How can a binder cover a patch of oily side chains while also accommodating the lysines and polar backbone groups around it? That is the problem posed by this site on a T9SS type A sorting domain-containing protein from Chitinophagaceae. All structures and binding effects here are estimates from modeling, untested by experiment.

Target sequence: MVKVVRFYPNPASSFINFEFKETRLADFSFKVFNFIGKKVLEINNLTPRTVVNLNDYFRGVYIFQLTDRSGKVVESGKFQVVK

Starting nanobody: EVQLVESGGGLVQAGGSLGLSCSASGLTVSNYFTGWYRQAPGKQREFVARIFIGGITVYADTVKGRFTISRDNAKNTVYLQMNSLKPEDTAVYYCSSISVNNKEYWGQGTLVTVSS

Folding the sequences together gives this model.
């Protein structure tokens, strides 16, 4: 299965890019969780590329999830924030 | 009613192994982020491990390489396999499940004692 989410840099310090290889972005939402499972970002109106400012994020591991309209997780991944 | 019930705690010698289970009812573990925390007497509760809906796992640095979290969706149960146990692993271990909307549930805890 082709991965939809491209993310860089990883590790990231001040920002991270999320790129979505999907033409029907309105059918998806994107969430980021910290390592204890608390949601720290939610984007319901996706664009092909999103830059997230990380200056207010603590250092550590974060998990992203791309979900379809039914709530099914279609892709997930892990990135590291370093300071 | 959501319940998380931990089991498998006990006394073990240093260097030994122990497997913990967290059985859930009232929620489906495949739809939640389920993890383990521990609290030693007089200390703050600390994160141990979590397994995310997509199967990604995260571990505290102090347990990486020694502990393994896993999930059995058919049994609605999350496991923590603890190997190479040390006296500093002695604690009450708590199971926690959190939804994508930050709704959080906790078990009652199971005591693990590691003797030297």
């Amino acid at each position: 299965m082709v991965k939809v989410v491209r993310f860089y840099p990883n590790p990231a310090s001040s920002f991270i890019n999320f790129e979505f290889k999907e033409t029907r972005l309105a059918d998806f939402s994107f969430k980021v969780f910290n390592f204890i499972g608390k949601k720290v970002l939610e984007i319901n109106n996706l664009t092909p590329r999103t830059v997230v400012n990380l200056n207010d994020y603590f250092r550590g591991v974060y998990i992203f999830q791309l979900t379809d309209r039914s709530g099914k997780v279609v892709e997930s991944g892990k990135f590291q924030v370093v300071k | 009613e959501v319940q998380l019930v931990e089991s498998g705690g006990g006394l073990v010698q240093a260097g030994g192994s122990l497997g913990l289970s967290c059985s859930a009812s009232g929620l489906t573990v495949s739809n939640y982020f389920t993890g383990w925390y521990r609290q030693a007497p007089g200390k703050q509760r600390e994160f141990v491990a979590r397994i995310f809906i997509g199967g990604i796992t995260v571990y505290a640095d102090t347990v990486k390489g020694r502990f393994t979290i896993s999930r059995d969706n058919a049994k609605n149960t999350v496991y923590l396999q603890m190997n190479s146990l040390k006296p500093e692993d002695t604690a009450v271990y708590y199971c926690s499940s959190i939804s994508v909307n930050n709704k959080e549930y906790w078990g009652q805890g199971t005591l693990v004692t590691v003797s030297s």

Numbering runs sequentially along each chain, rather than by an antibody scheme. Each mutant is built on, and compared with, the best design so far, called the template.

## Mutant 1

How should V58W with E104D rank against the template in predicted binding? Far below it.

In the template, binder V58 in CDR2 rests on target V61, while E104 in CDR3 only grazes target K38. The mutant has no reliable pose. Tryptophan may crowd a spot suited to valine, though the shorter acid could also contribute.

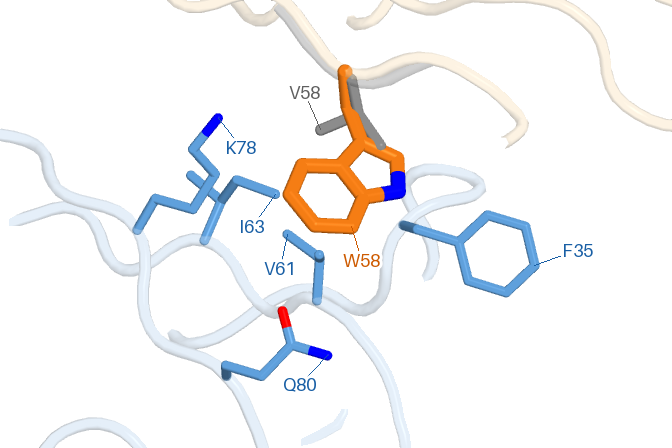
V58W is overlaid on the template's pose near target F35, V61 and I63, with the old side chain gray, the new orange and target residues blue. The close-ups each come from a single predicted structure, whose polar contacts are dashed; the text counts only contacts that most of the models share.

## Mutant 2

Which way does predicted binding move with F33M, I56Q and I98N? Downward.

Binder F33 in CDR1 lies against target F33, G37 and Q65. Binder I56 covers target I63 and the S76–K78 stretch, and binder I98 meets target G37 and K38. No dependable pose remains, perhaps because a ring is lost and two oily side chains turn polar.

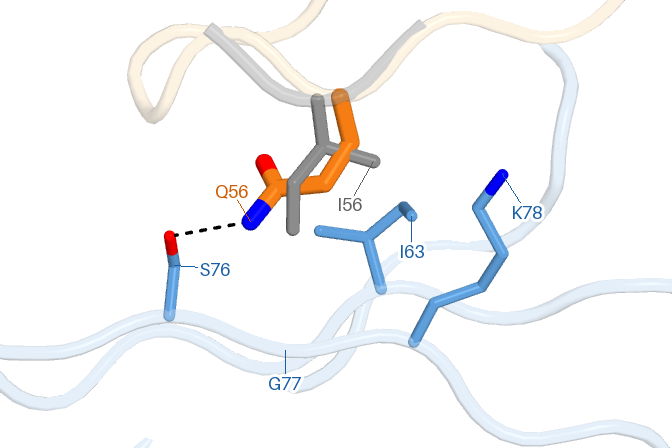
I56Q is shown with target I63, S76, G77 and K78.

## Mutant 3

Are F33L, I56L and V100A predicted to help or harm binding? They harm it greatly.

Binder F33 and V100 both touch target F33 in the template, and both shrink, while leucine reshapes binder position 56. The model finds no convincing placement. Thinner cover over the target's ring is a plausible cause.

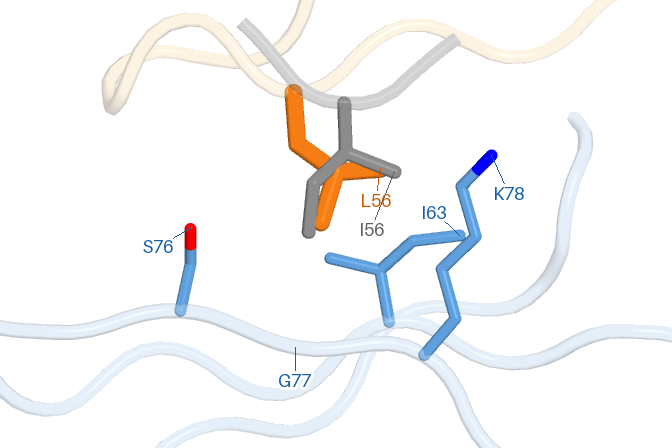
I56L is shown beside target I63, S76, G77 and K78.

## Mutant 4

Should F52Y, V58I and V100L make the nanobody stick better? No, predicted binding is far worse.

Binder F52 in CDR2 sits against target F35, G37 and I63. All three edits enlarge side chains already touching the target, and the pose becomes uncertain. Crowding is possible, but no single edit can be blamed.

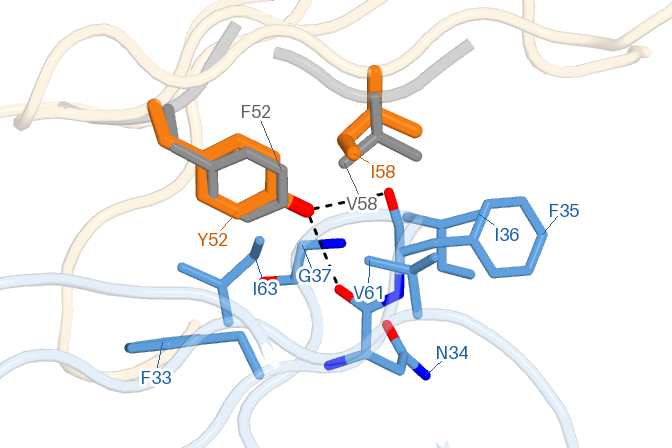
F52Y and V58I are shown with target F33–G37, V61 and I63.

## Mutant 5

Is predicted binding up, down or flat after S30E, I53L and V100T? Roughly flat.

Binder position 30 has no lasting contact either way. L53 settles against target Q65 and V73, which I53 only brushes. T100 keeps valine's contact with target F33, suggesting room for polarity there. The template stays.

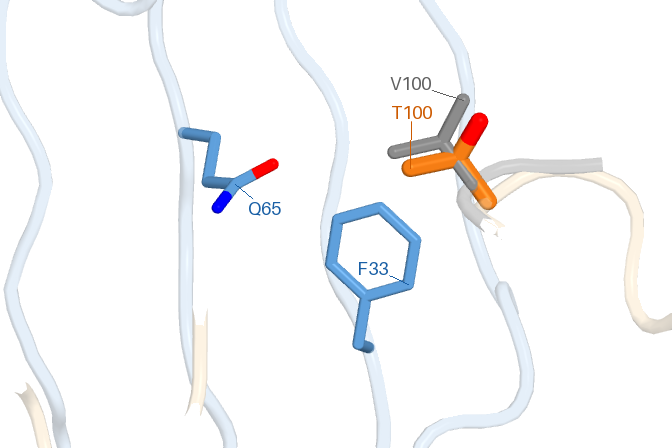
V100T is shown with target F33 and Q65.

## Mutant 6

Where does the mutant with F33Y, R50K and V58N rank in modeled binding? Far below the template.

Binder R50 lies against target I36 and hydrogen-bonds to its backbone, an arrangement the shorter lysine may not reproduce. The other edits bring polar groups toward target F33 and V61. With no credible pose, these explanations remain inferences.

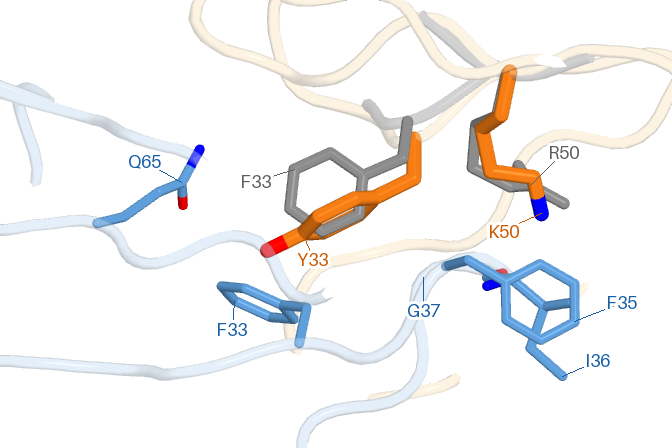
F33Y and R50K are overlaid on the template's pose near target F33, F35, I36, G37 and Q65.

## Mutant 7

In which direction do I53T and V100D shift predicted binding? Upward.

Binder T53 hydrogen-bonds to target Q65, replacing a glancing contact. Binder D100 still touches target F33, and adds a salt bridge to K31 and a backbone hydrogen bond to K39. Binder F52 trades target F35 for F33, and binder V58 leaves target V61. The new polar pairings probably outweigh the lost packing, and both edits enter the template.

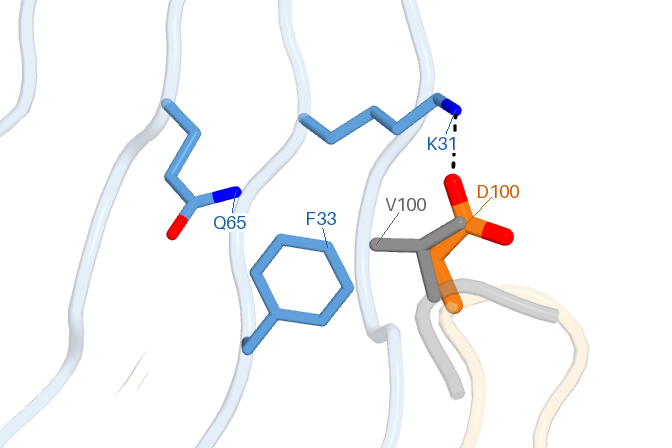
V100D is shown with target K31, F33 and Q65.

## Mutant 8

Do F33Y, S99A and N102L help or harm in the model? They harm binding severely.

Binder N102 in CDR3 leans on target K38 and hydrogen-bonds to the K39 backbone, whereas binder S99 scarcely reaches target G37. No trustworthy pose emerges. Leucine's side chain cannot hydrogen-bond, but F33Y, shared with mutant 6, is also suspect.

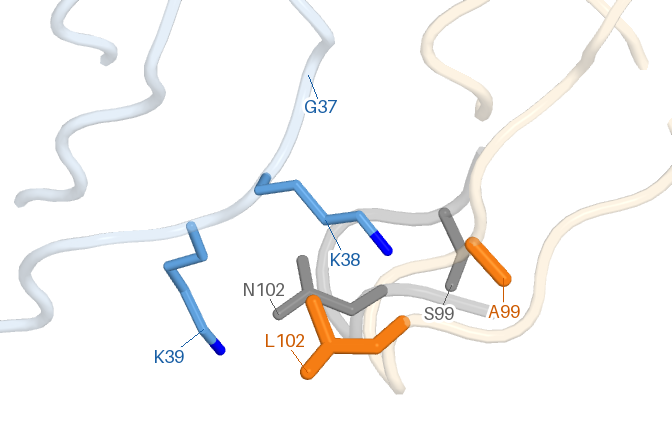
N102L and S99A are overlaid on the template's pose near target G37, K38 and K39.

## Mutant 9

Are F52Y, G54M and I56L expected to tighten binding? Yes, it improves.

Binder Y52 keeps target G37 and I63, loses F33, and hydrogen-bonds to the backbone of N34, F35 and G37. Binder M54 gives up glycine's backbone bond to target Q65 but spreads across V73–S76, plausibly burying more surface. Binder L56 keeps isoleucine's contacts except target K78.

Binder R50 also gains a bond to the target F35 backbone, and binder V58 regains target V61. All three edits carry forward. F52Y and I56L appear in mutants 4 and 3 respectively, so their company evidently matters.

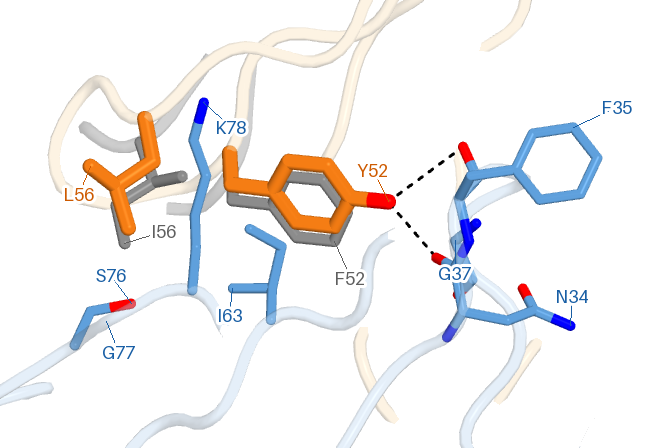
F52Y and I56L are shown with target N34, F35, G37, I63 and S76–K78.

## Mutant 10

Up, down or flat: what is predicted for F33I, T53L and I98V? Sharply down.

The edits remove binder F33's ring, T53's ability to bond with target Q65, and some of I98's reach toward target G37 and K38. The pose is unresolved. Since mutant 5 tolerates L53, leucine there is not always ruinous.

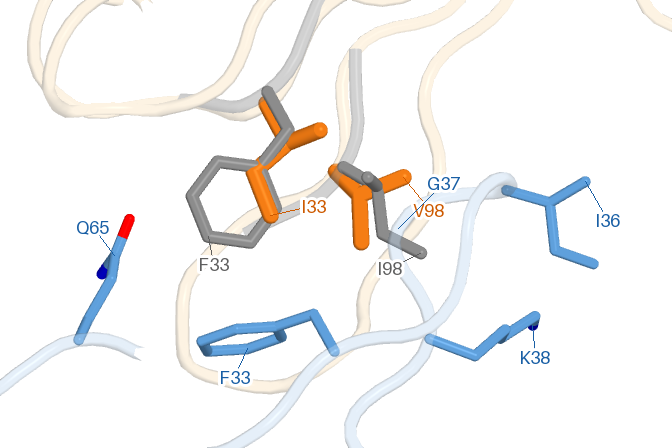
F33I and I98V are overlaid on the template's pose near target F33, I36–K38 and Q65.

## Mutant 11

How does predicted binding with Y52K, T57V and N102S compare with the template's? It falls far below.

Lysine replaces the binder's ring over target G37 and I63, bringing positive charge to a lysine-rich site. Serine may fall short of target K39. Binder T57 bonds to target K78 through its backbone, which valine could also do. The mutant has no settled pose to separate these effects.

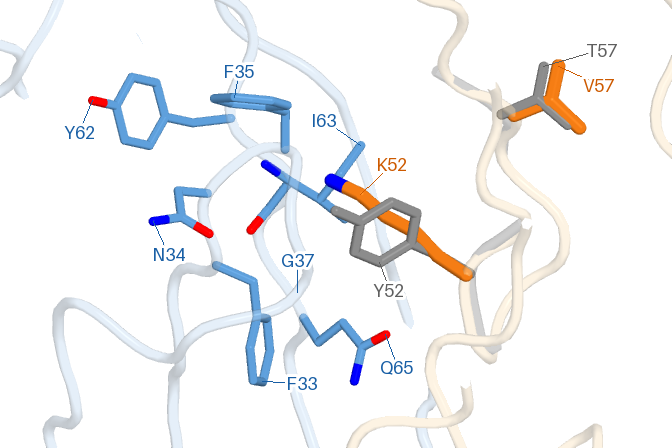
Y52K and T57V are overlaid on the template's pose near target F33–F35, G37, Y62, I63 and Q65.

## Mutant 12

Which way do R50W and V58Y move computed binding? Steeply downward.

In the template, binder R50 bonds to the backbone of target F35 and I36, and binder V58 fits against target V61 and I63. No reliable complex is found. Rigid rings probably suit neither arginine's bonding geometry nor valine's small space.

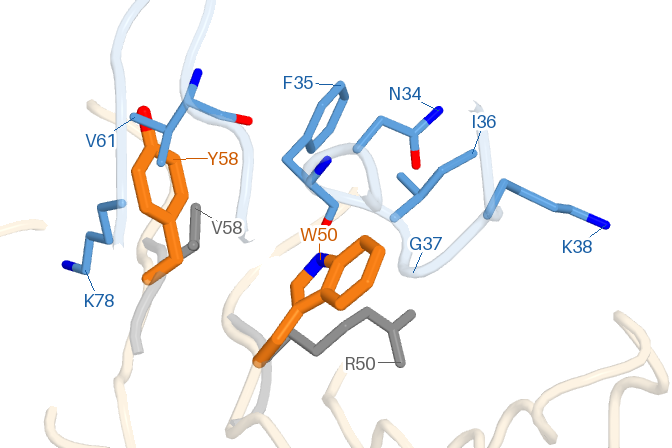
R50W and V58Y are overlaid on the template's pose near target N34–K38, V61 and K78.

## Mutant 13

Would T28N, Y52F and N102D help or harm predicted binding? They help.

Binder position 28 makes no steady contact before or after. F52 loses tyrosine's hydrogen bonds but stays on target G37 and I63, suggesting that the hydroxyl is dispensable. Binder D102 keeps asparagine's contacts with target K38 and K39, while binder D100 loses its backbone bond to K39.

These contacts do not explain the gain, although added negative charge beside the lysines might. All three edits join the template.

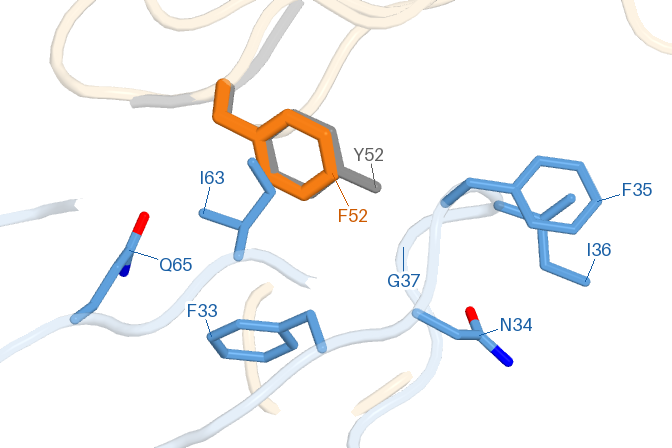
Y52F is shown with target F33–G37, I63 and Q65.

## Mutant 14

Does the model expect F52L, M54D and D102N to strengthen binding? No, it becomes much worse.

The binder loses its ring over target G37 and I63, and its charge beside target K38. Aspartate replaces the methionine lying along target V73–S76, where E75 might repel it. No firm pose survives. Earlier templates carry N102, so the CDR2 edits seem likelier causes.

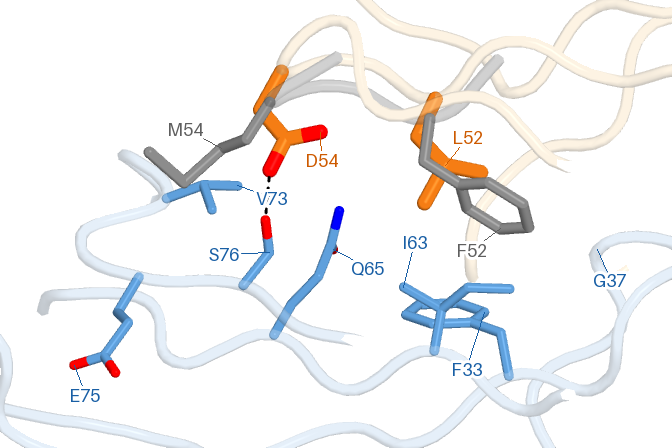
M54D and F52L are shown with target F33, G37, I63, Q65, V73, E75 and S76.

## Mutant 15

After F52V, T53Q and S99L, is modeled binding up, down or flat? Far down.

Valine offers less surface than binder F52 to target G37 and I63. Glutamine may overshoot binder T53's partner, target Q65, and L99 adds bulk near target G37. The placement is uncertain, leaving each cause unconfirmed.

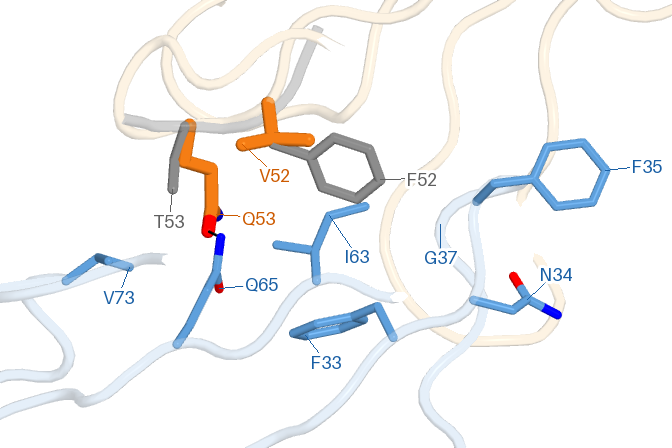
F52V and T53Q are shown with target F33–F35, G37, I63, Q65 and V73.

## Mutant 16

Where should M54A, V58A and I98L rank in predicted binding? Far below the template.

Binder A54 only skims target Q65, V73 and S76, losing methionine's broad contact. Binder A58 touches target F35 instead of V61, and binder L98 keeps target G37 but loses K38. Framework F47 gains target I36, apparently too little compensation for the lost packing.

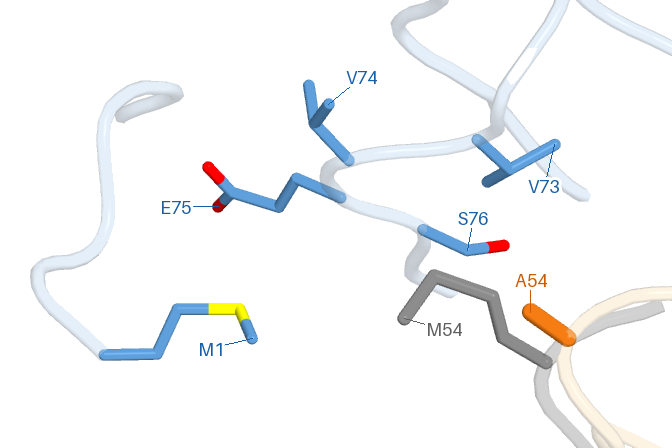
M54A is shown with target M1 and V73–S76.

## What the target asks for

The best design is mutant 13, predicted to bind far better than the start, with a confidently modeled interface. It carries T28N, I53T, G54M, I56L, V100D and N102D.

Final sequence: EVQLVESGGGLVQAGGSLGLSCSASGLNVSNYFTGWYRQAPGKQREFVARIFTMGLTVYADTVKGRFTISRDNAKNTVYLQMNSLKPEDTAVYYCSSISDNDKEYWGQGTLVTVSS

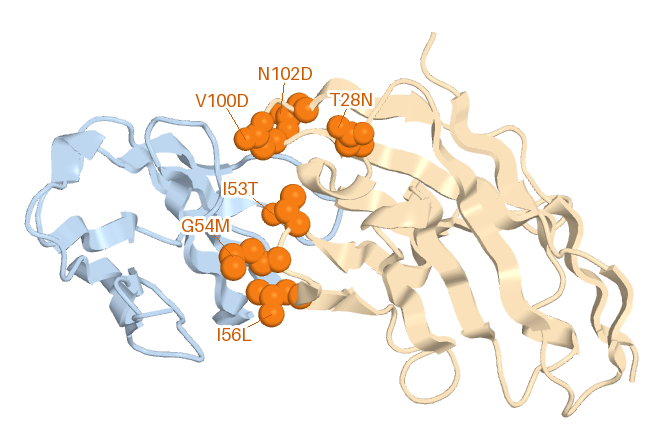
The final complex shows the target in pale blue, the binder in pale orange, and side chains that differ from the start as orange spheres.

The predictions favor a hydrophobic center: binder F33 against target F33, an aromatic ring at binder 52 over target G37 and I63, and framework F47 on target F35. Around these, binder M54 covers target V73–S76, leucine or isoleucine at 56 meets target I63, V58 fits target V61, and I98 meets target G37 and K38.

They also favor polar partners at the edges. Binder R50 bonds to the target I36 backbone, T53 to target Q65, and the T57 backbone to target K78. An acidic CDR3 suits the target's lysines: binder D100 pairs with K31, E104 pairs with K38, and N101 and D102 hydrogen-bond to K39.

The predictions disfavor replacing binder F33, R50, V58 or I98, removing the ring at 52, or shortening M54. Because every mutant combines edits, these cautions reflect recurring patterns rather than isolated effects.